The target is a nitrogen fixation-related protein from Methanococcus.

Target sequence: MESLKVAIASTDGVNVNMHFGAATHFLIFEIKDNVAEFLEFRENPTKHIKDHTDRWNYALELLKDCGAIFCSRMGDHPKSVLEGKGMKVVMTENTLKDALKEFLTA

Starting antibody Fv, numbered sequentially along each chain: VH: QVQLVQSGAEVKKPGASVKVSCKAFGYNFILSFIHWVRQAPGQGLEWVGWIGPLFDTTNYAQKFQGRVTMTRDTSISTAYMELSRLRSDDTAVYYCARLNGRYKSLDIWGQGTMVTVSS VL: DIQMTQSPSSVSASVGDRVTIACRASESSEDPLNWYQQRPGKAPQLLIYAVDKLESGVPSRFSGSGSGTDFTLTINSLQPEDFATYYCQQRYNRRITFGGGTKLEIK

All structures and effects on binding described here come from prediction, and none from laboratory measurement.

With heavy-chain Phe55Leu and light-chain Arg94Gly in place, predicted binding falls. Neither this design nor the start settles into a reliable pose, so contacts cannot explain the drop, and the start is kept.

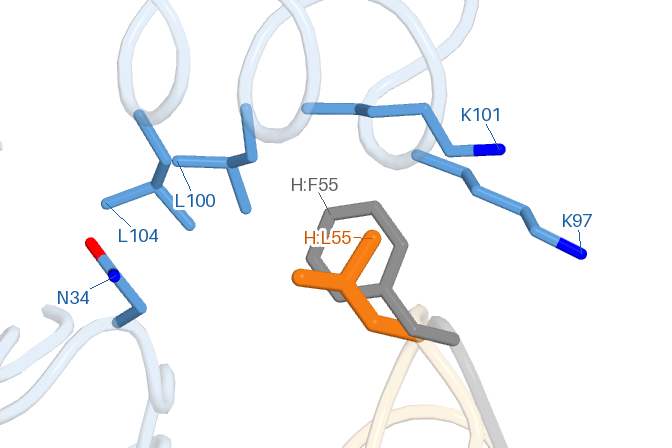
Heavy-chain Phe55Leu, with the old side chain gray, the new one orange, and target Asn34, Lys97, Leu100, Lys101 and Leu104 blue. Throughout, dashed lines are the polar contacts of just the one model drawn; the text goes by what most predictions agree on, which may be fewer bonds.

The design with heavy-chain Leu54Glu and light-chain Arg94Gln is predicted to bind less strongly than the start. Again there is no dependable pose to interpret, and both swaps are dropped.

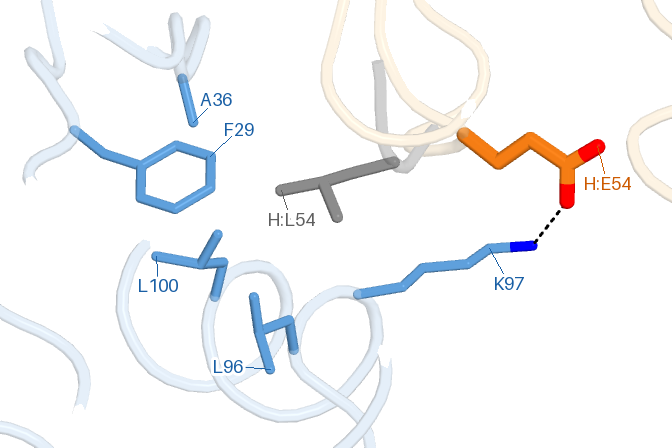
Heavy-chain Leu54Glu with target Phe29, Ala36, Leu96 and Leu100.

For light-chain Arg94Tyr, predicted binding goes up sharply. A defined pose appears, with the CDR-L3 tyrosine lying against target Lys32 and Val35. The ring probably covers their nonpolar carbons, whereas arginine would bring a like charge toward the lysine. This becomes the best design so far.

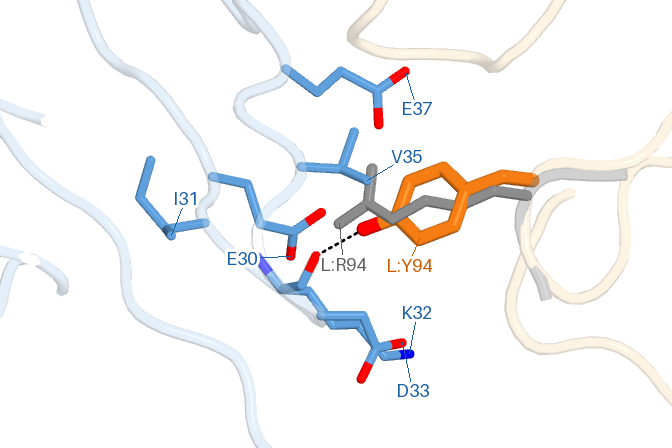
Light-chain Arg94Tyr with target Lys32, Asp33 and Val35.

The modelled interaction with heavy-chain Trp50Met and Leu54Lys loses much of its strength against the best design so far. In CDR-H2, the tryptophan rests on target Val35 and the leucine on target Phe29; after the swaps the pose is uncertain. Lost hydrophobic packing is a plausible cause, though either swap could be responsible.

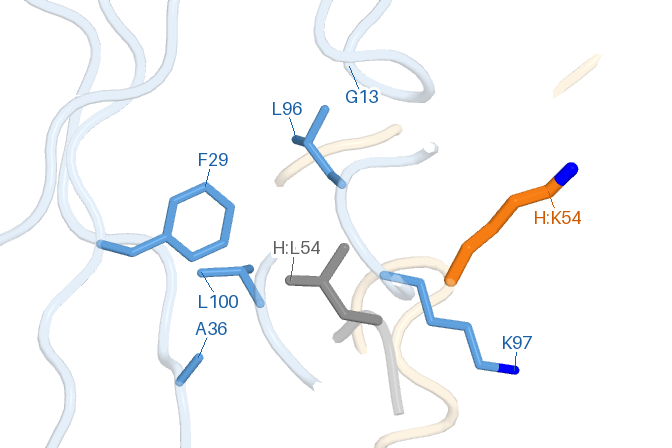
Heavy-chain Leu54Lys with target Phe29, Leu96, Lys97 and Leu100.

With heavy-chain Phe33His and Gly101Phe in place, predicted binding falls steeply, and no clear pose remains. Heavy-chain Phe33 covers target Val35 and Glu37, while the CDR-H3 glycine grazes the target strand from Glu37 to Leu39. Histidine may pack less well, or the new phenyl ring may lack room.

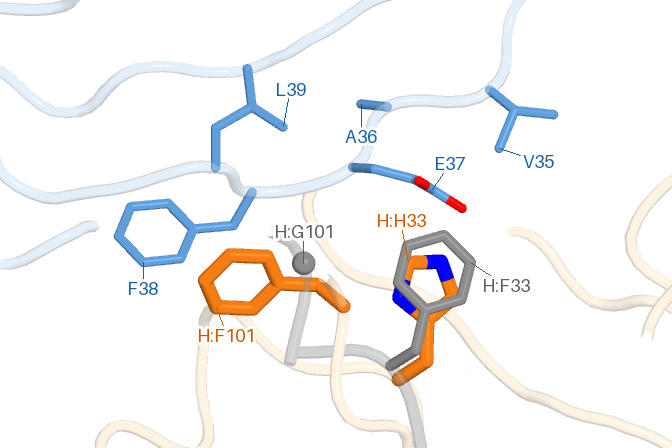
Heavy-chain Gly101Phe and Phe33His with target Val35 through Leu39.

The design with heavy-chain Leu54Asp and Leu99Val is expected to bind far less strongly than the best design so far. Heavy-chain Leu54 meets target Phe29, and heavy-chain Leu99 only brushes target Glu37; without them the pose is unresolved. Every charged replacement at heavy-chain 54 accompanies a loss, suggesting a nonpolar site, although none is tested alone.

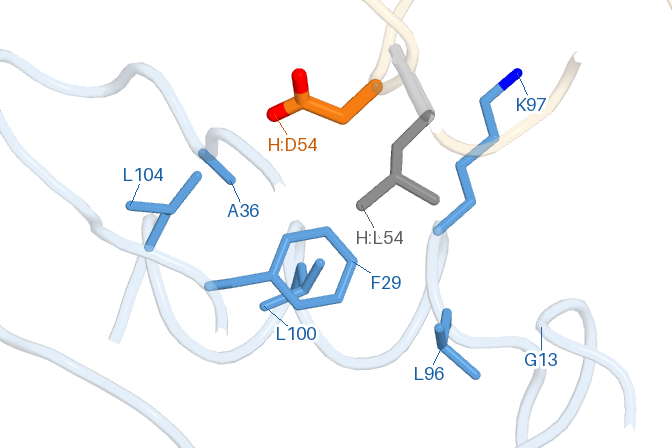
Heavy-chain Leu54Asp with target Phe29, Ala36, Leu96 and Leu100.

For heavy-chain Lys104His, computed binding goes down. The CDR-H3 lysine lies along target Glu37 and forms a salt bridge with it, whereas histidine offers only a hydrogen bond. A shorter, mostly neutral side chain is probably a poorer partner for that carboxylate.

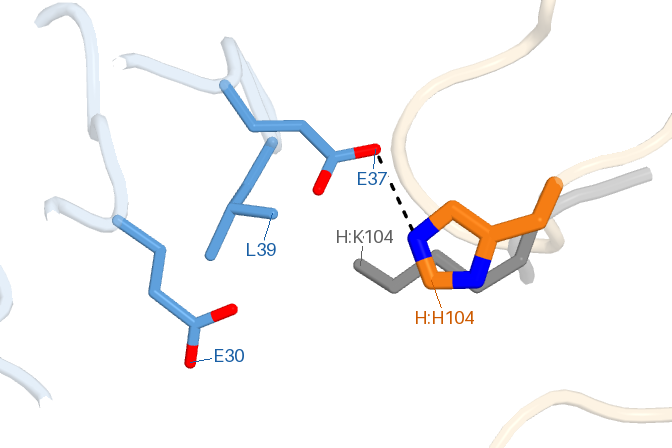
Heavy-chain Lys104His with target Glu30, Glu37 and Leu39.

The modelled interaction with heavy-chain Asn28Ile and Leu99Trp gains strength over the best design so far. In CDR-H1, the asparagine hardly reaches target Asp12 and Gly13, but isoleucine finds a hydrophobic partner in target Phe41. Tryptophan turns a glancing contact with target Glu37 into a hydrogen bond.

Elsewhere, heavy-chain Phe55 reaches target Leu104, and heavy-chain Arg102 makes a backbone-to-backbone hydrogen bond with target Leu39. Heavy-chain Lys104 trades its packing on target Glu37 for a salt bridge with target Glu30. Both swaps are carried forward, and their contributions cannot be separated.

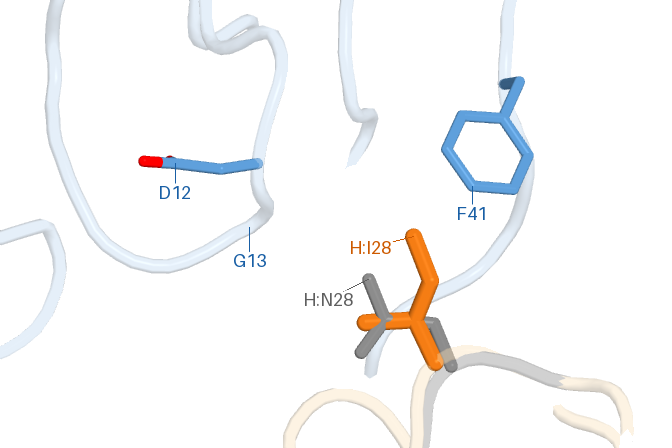
Heavy-chain Asn28Ile with target Asp12, Gly13 and Phe41.

With heavy-chain Trp99Tyr and Arg102Tyr in place, predicted binding falls. Simple packing replaces both the tryptophan's hydrogen bond to target Glu37 and the arginine's salt bridge to target Glu40. The backbone bond survives, but heavy-chain Phe55 leaves target Leu104. These acidic residues seem to prefer the original polar interactions.

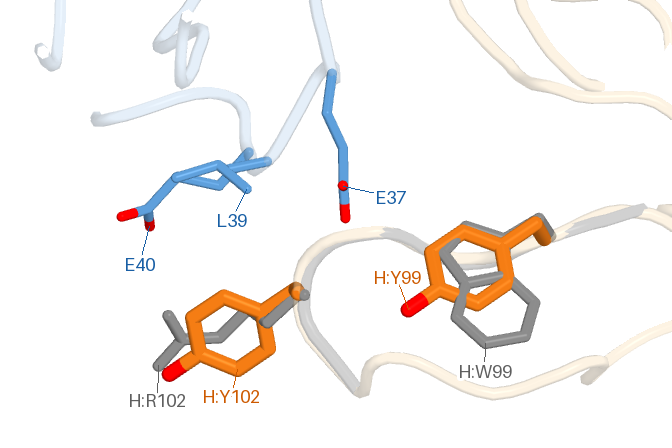
Heavy-chain Arg102Tyr and Trp99Tyr with target Glu37, Leu39 and Glu40.

The heavy-chain Arg102Gly design is predicted to bind far less strongly than the best design so far. Arginine holds target Glu40 by its side chain and target Leu39 by its backbone, while glycine yields no reliable pose. Since tyrosine keeps the backbone bond, glycine may loosen the loop as well as remove the charge.

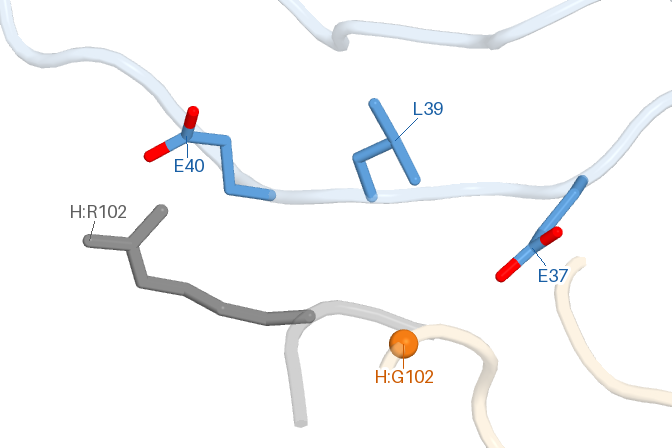
Heavy-chain Arg102Gly with target Glu37, Leu39 and Glu40.

For heavy-chain Gly101Ser with light-chain Arg91Lys, computed binding goes down sharply. Serine packs against target Glu37 and hydrogen-bonds to it, but lysine fails to keep the arginine's salt bridge to that residue. Heavy-chain Trp99 and Arg102 lose their hydrogen bonds, and heavy-chain Lys104 loses target Glu30. Despite added packing by heavy-chain Trp50 and Phe55, the disturbed polar network appears to dominate.

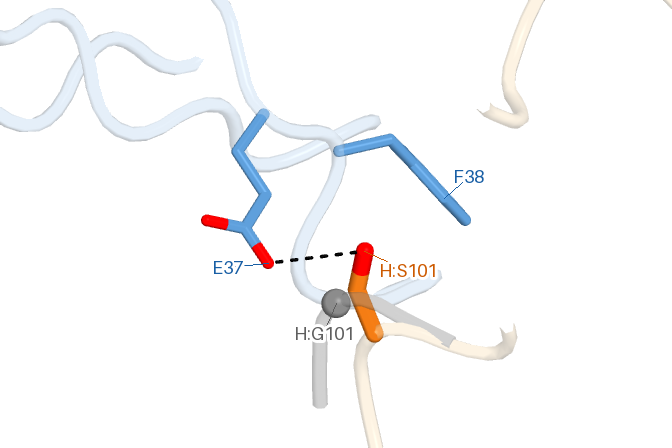
Heavy-chain Gly101Ser with target Glu37 and Phe38.

The modelled interaction with heavy-chain Leu31Tyr loses strength against the best design so far. Tyrosine keeps the leucine's contacts with target Phe29 and Phe38, adds target Gly13 and Leu96, and hydrogen-bonds to that glycine's backbone. The contacts do not explain this loss.

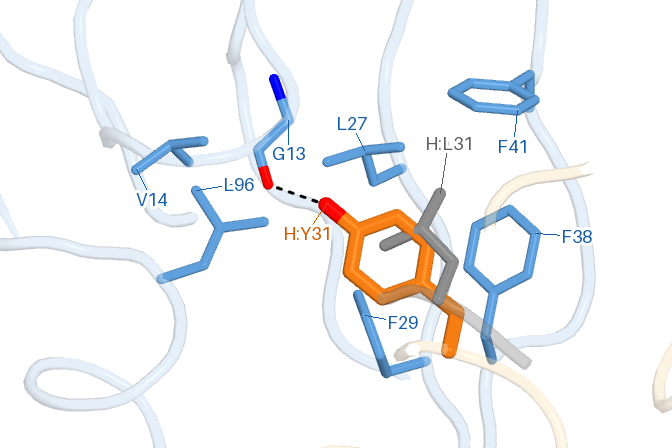
Heavy-chain Leu31Tyr with target Gly13, Phe29, Phe38 and Leu96.

With heavy-chain Ser32Tyr and Phe55Leu in place, predicted binding rises. Serine has no steady partner, but tyrosine reaches target Phe38. The leucine keeps target Leu100 and Leu104 on the helix, while exchanging target Lys97 and Lys101 for Asn34, Val35 and Ala36. Heavy-chain Leu31, Trp50 and Leu54 gain target Phe41, Val35 and Ala36, respectively. The pair probably seats the hydrophobic surfaces more snugly, and both swaps are kept.

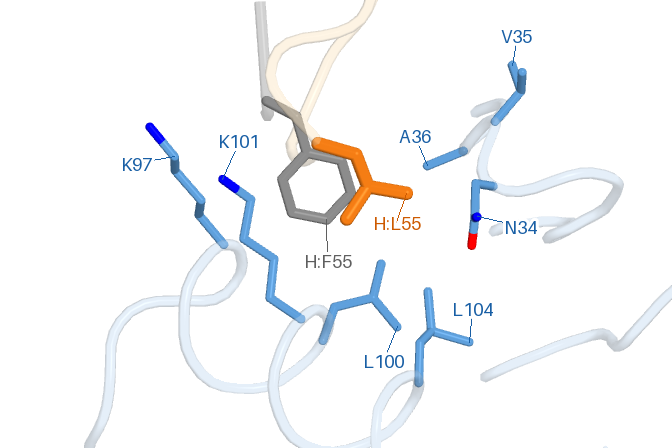
Heavy-chain Phe55Leu with target Asn34, Val35, Ala36, Leu100 and Leu104.

The design with heavy-chain Arg102Phe and light-chain Tyr94Thr is expected to bind far less strongly than the best design so far. Phenylalanine rests on target Glu40 without the backbone bond to target Leu39, and threonine loses the tyrosine's hold on target Val35. Heavy-chain Leu55 also leaves target Val35, Leu100 and Leu104, suggesting that the disruption spreads.

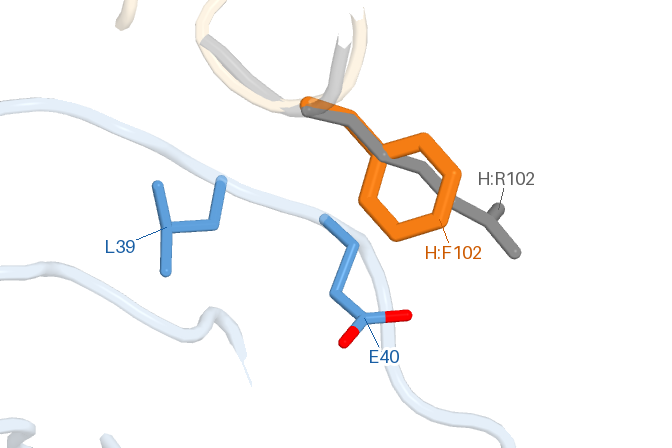
Heavy-chain Arg102Phe with target Leu39 and Glu40.

For heavy-chain Pro53Tyr with light-chain Arg91Thr, predicted binding stays about level. Proline only skims target Phe29 and Ala36, whereas tyrosine leans on target Lys97. Threonine gives up the salt bridge to target Glu37. Heavy-chain Leu54 loses target Ala36, and the backbone bond to target Leu39 goes, but extra packing by heavy-chain Phe33, Trp99 and Arg102 may compensate. Neither swap is kept.

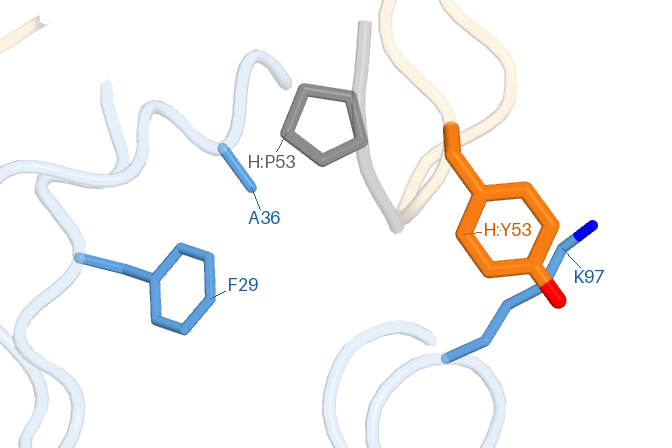
Heavy-chain Pro53Tyr with target Phe29, Ala36 and Lys97.

The modelled interaction with heavy-chain Ile30Leu loses strength against the best design so far. Isoleucine fits against the target loop at Gly13 and Val14, while leucine scarcely reaches the glycine. Heavy-chain Leu54 also loses target Ala36, and heavy-chain Leu55 loses target Asn34 and Val35. Branching close to the backbone apparently suits this spot.

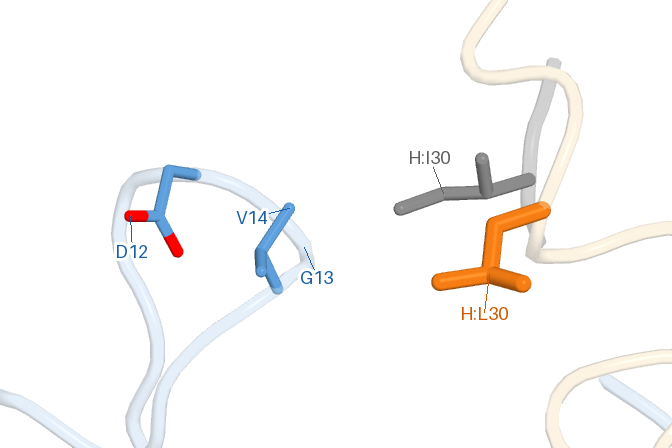
Heavy-chain Ile30Leu with target Asp12, Gly13 and Val14.

With heavy-chain Ile30Val and Gly101Arg in place, predicted binding falls steeply. Valine keeps target Gly13 but loses Val14. Arginine forms salt bridges with target Glu30 and Glu37, and heavy-chain Thr57 gains a hydrogen bond to the backbone of target Asn34. However, heavy-chain Leu31, Tyr32 and Leu55 lose target Leu27, Phe38 and Val35, respectively. The new polar contacts seem not to repay the lost packing.

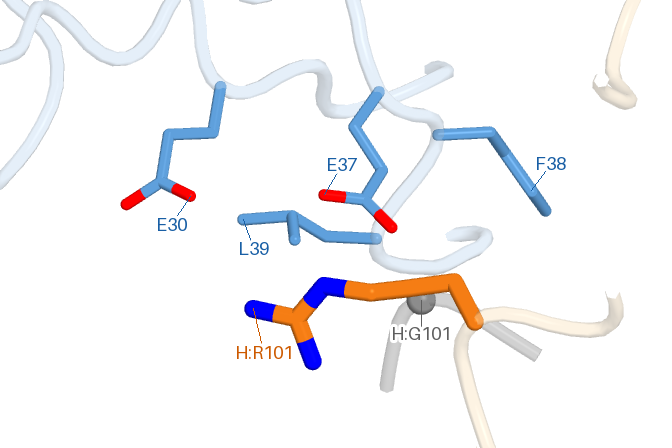
Heavy-chain Gly101Arg with target Glu30, Glu37, Phe38 and Leu39.

The best design overall carries heavy-chain Asn28Ile, Ser32Tyr, Phe55Leu and Leu99Trp with light-chain Arg94Tyr. It has a confidently modelled interface and is predicted to bind far more strongly than the start.

Final sequence: VH: QVQLVQSGAEVKKPGASVKVSCKAFGYIFILYFIHWVRQAPGQGLEWVGWIGPLLDTTNYAQKFQGRVTMTRDTSISTAYMELSRLRSDDTAVYYCARWNGRYKSLDIWGQGTMVTVSS VL: DIQMTQSPSSVSASVGDRVTIACRASESSEDPLNWYQQRPGKAPQLLIYAVDKLESGVPSRFSGSGSGTDFTLTINSLQPEDFATYYCQQRYNYRITFGGGTKLEIK

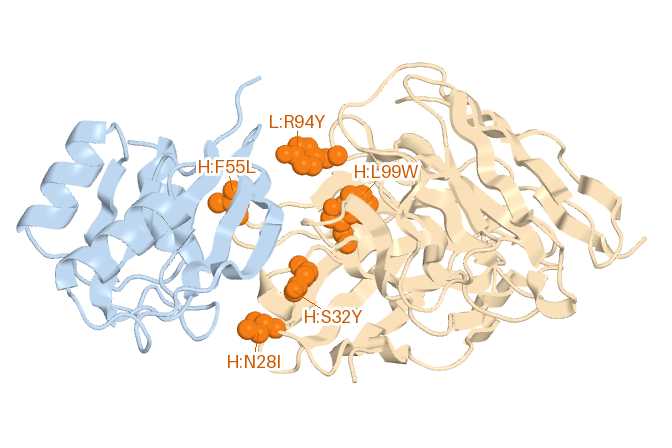
The whole final complex, with the target pale blue, the binder pale orange and side chains that differ from the start as orange spheres.

The predictions favor a binder that covers this target's hydrophobic strands and neighboring helix with closely fitting side chains. Heavy-chain Ile28, Leu31 and Tyr32 cover the aromatic patch of target Phe29, Phe38 and Phe41, with heavy-chain Ile30 on the nearby loop. Heavy-chain Leu54 and Leu55 span strand and helix, and the rings of heavy-chain Phe33, heavy-chain Trp50 and light-chain Tyr94 gather around target Val35.

They also favor complementary polar groups. Heavy-chain Trp99, heavy-chain Lys104 and light-chain Arg91 supply a hydrogen-bond donor and positive charges to target Glu37, while heavy-chain Asp56 pairs with target Lys97 and Lys101. Arginine fares best of the residues tried at heavy-chain 102, where the backbone bonds to target Leu39.

On the evidence of paired swaps, the predictions discourage charge at heavy-chain 54 and anything larger than glycine at heavy-chain 101. Single heavy-chain swaps argue against leucine at 30, tyrosine at 31, histidine at 104 and especially glycine at 102. Added contacts alone do not ensure stronger predicted binding, particularly when existing packing is lost along the way.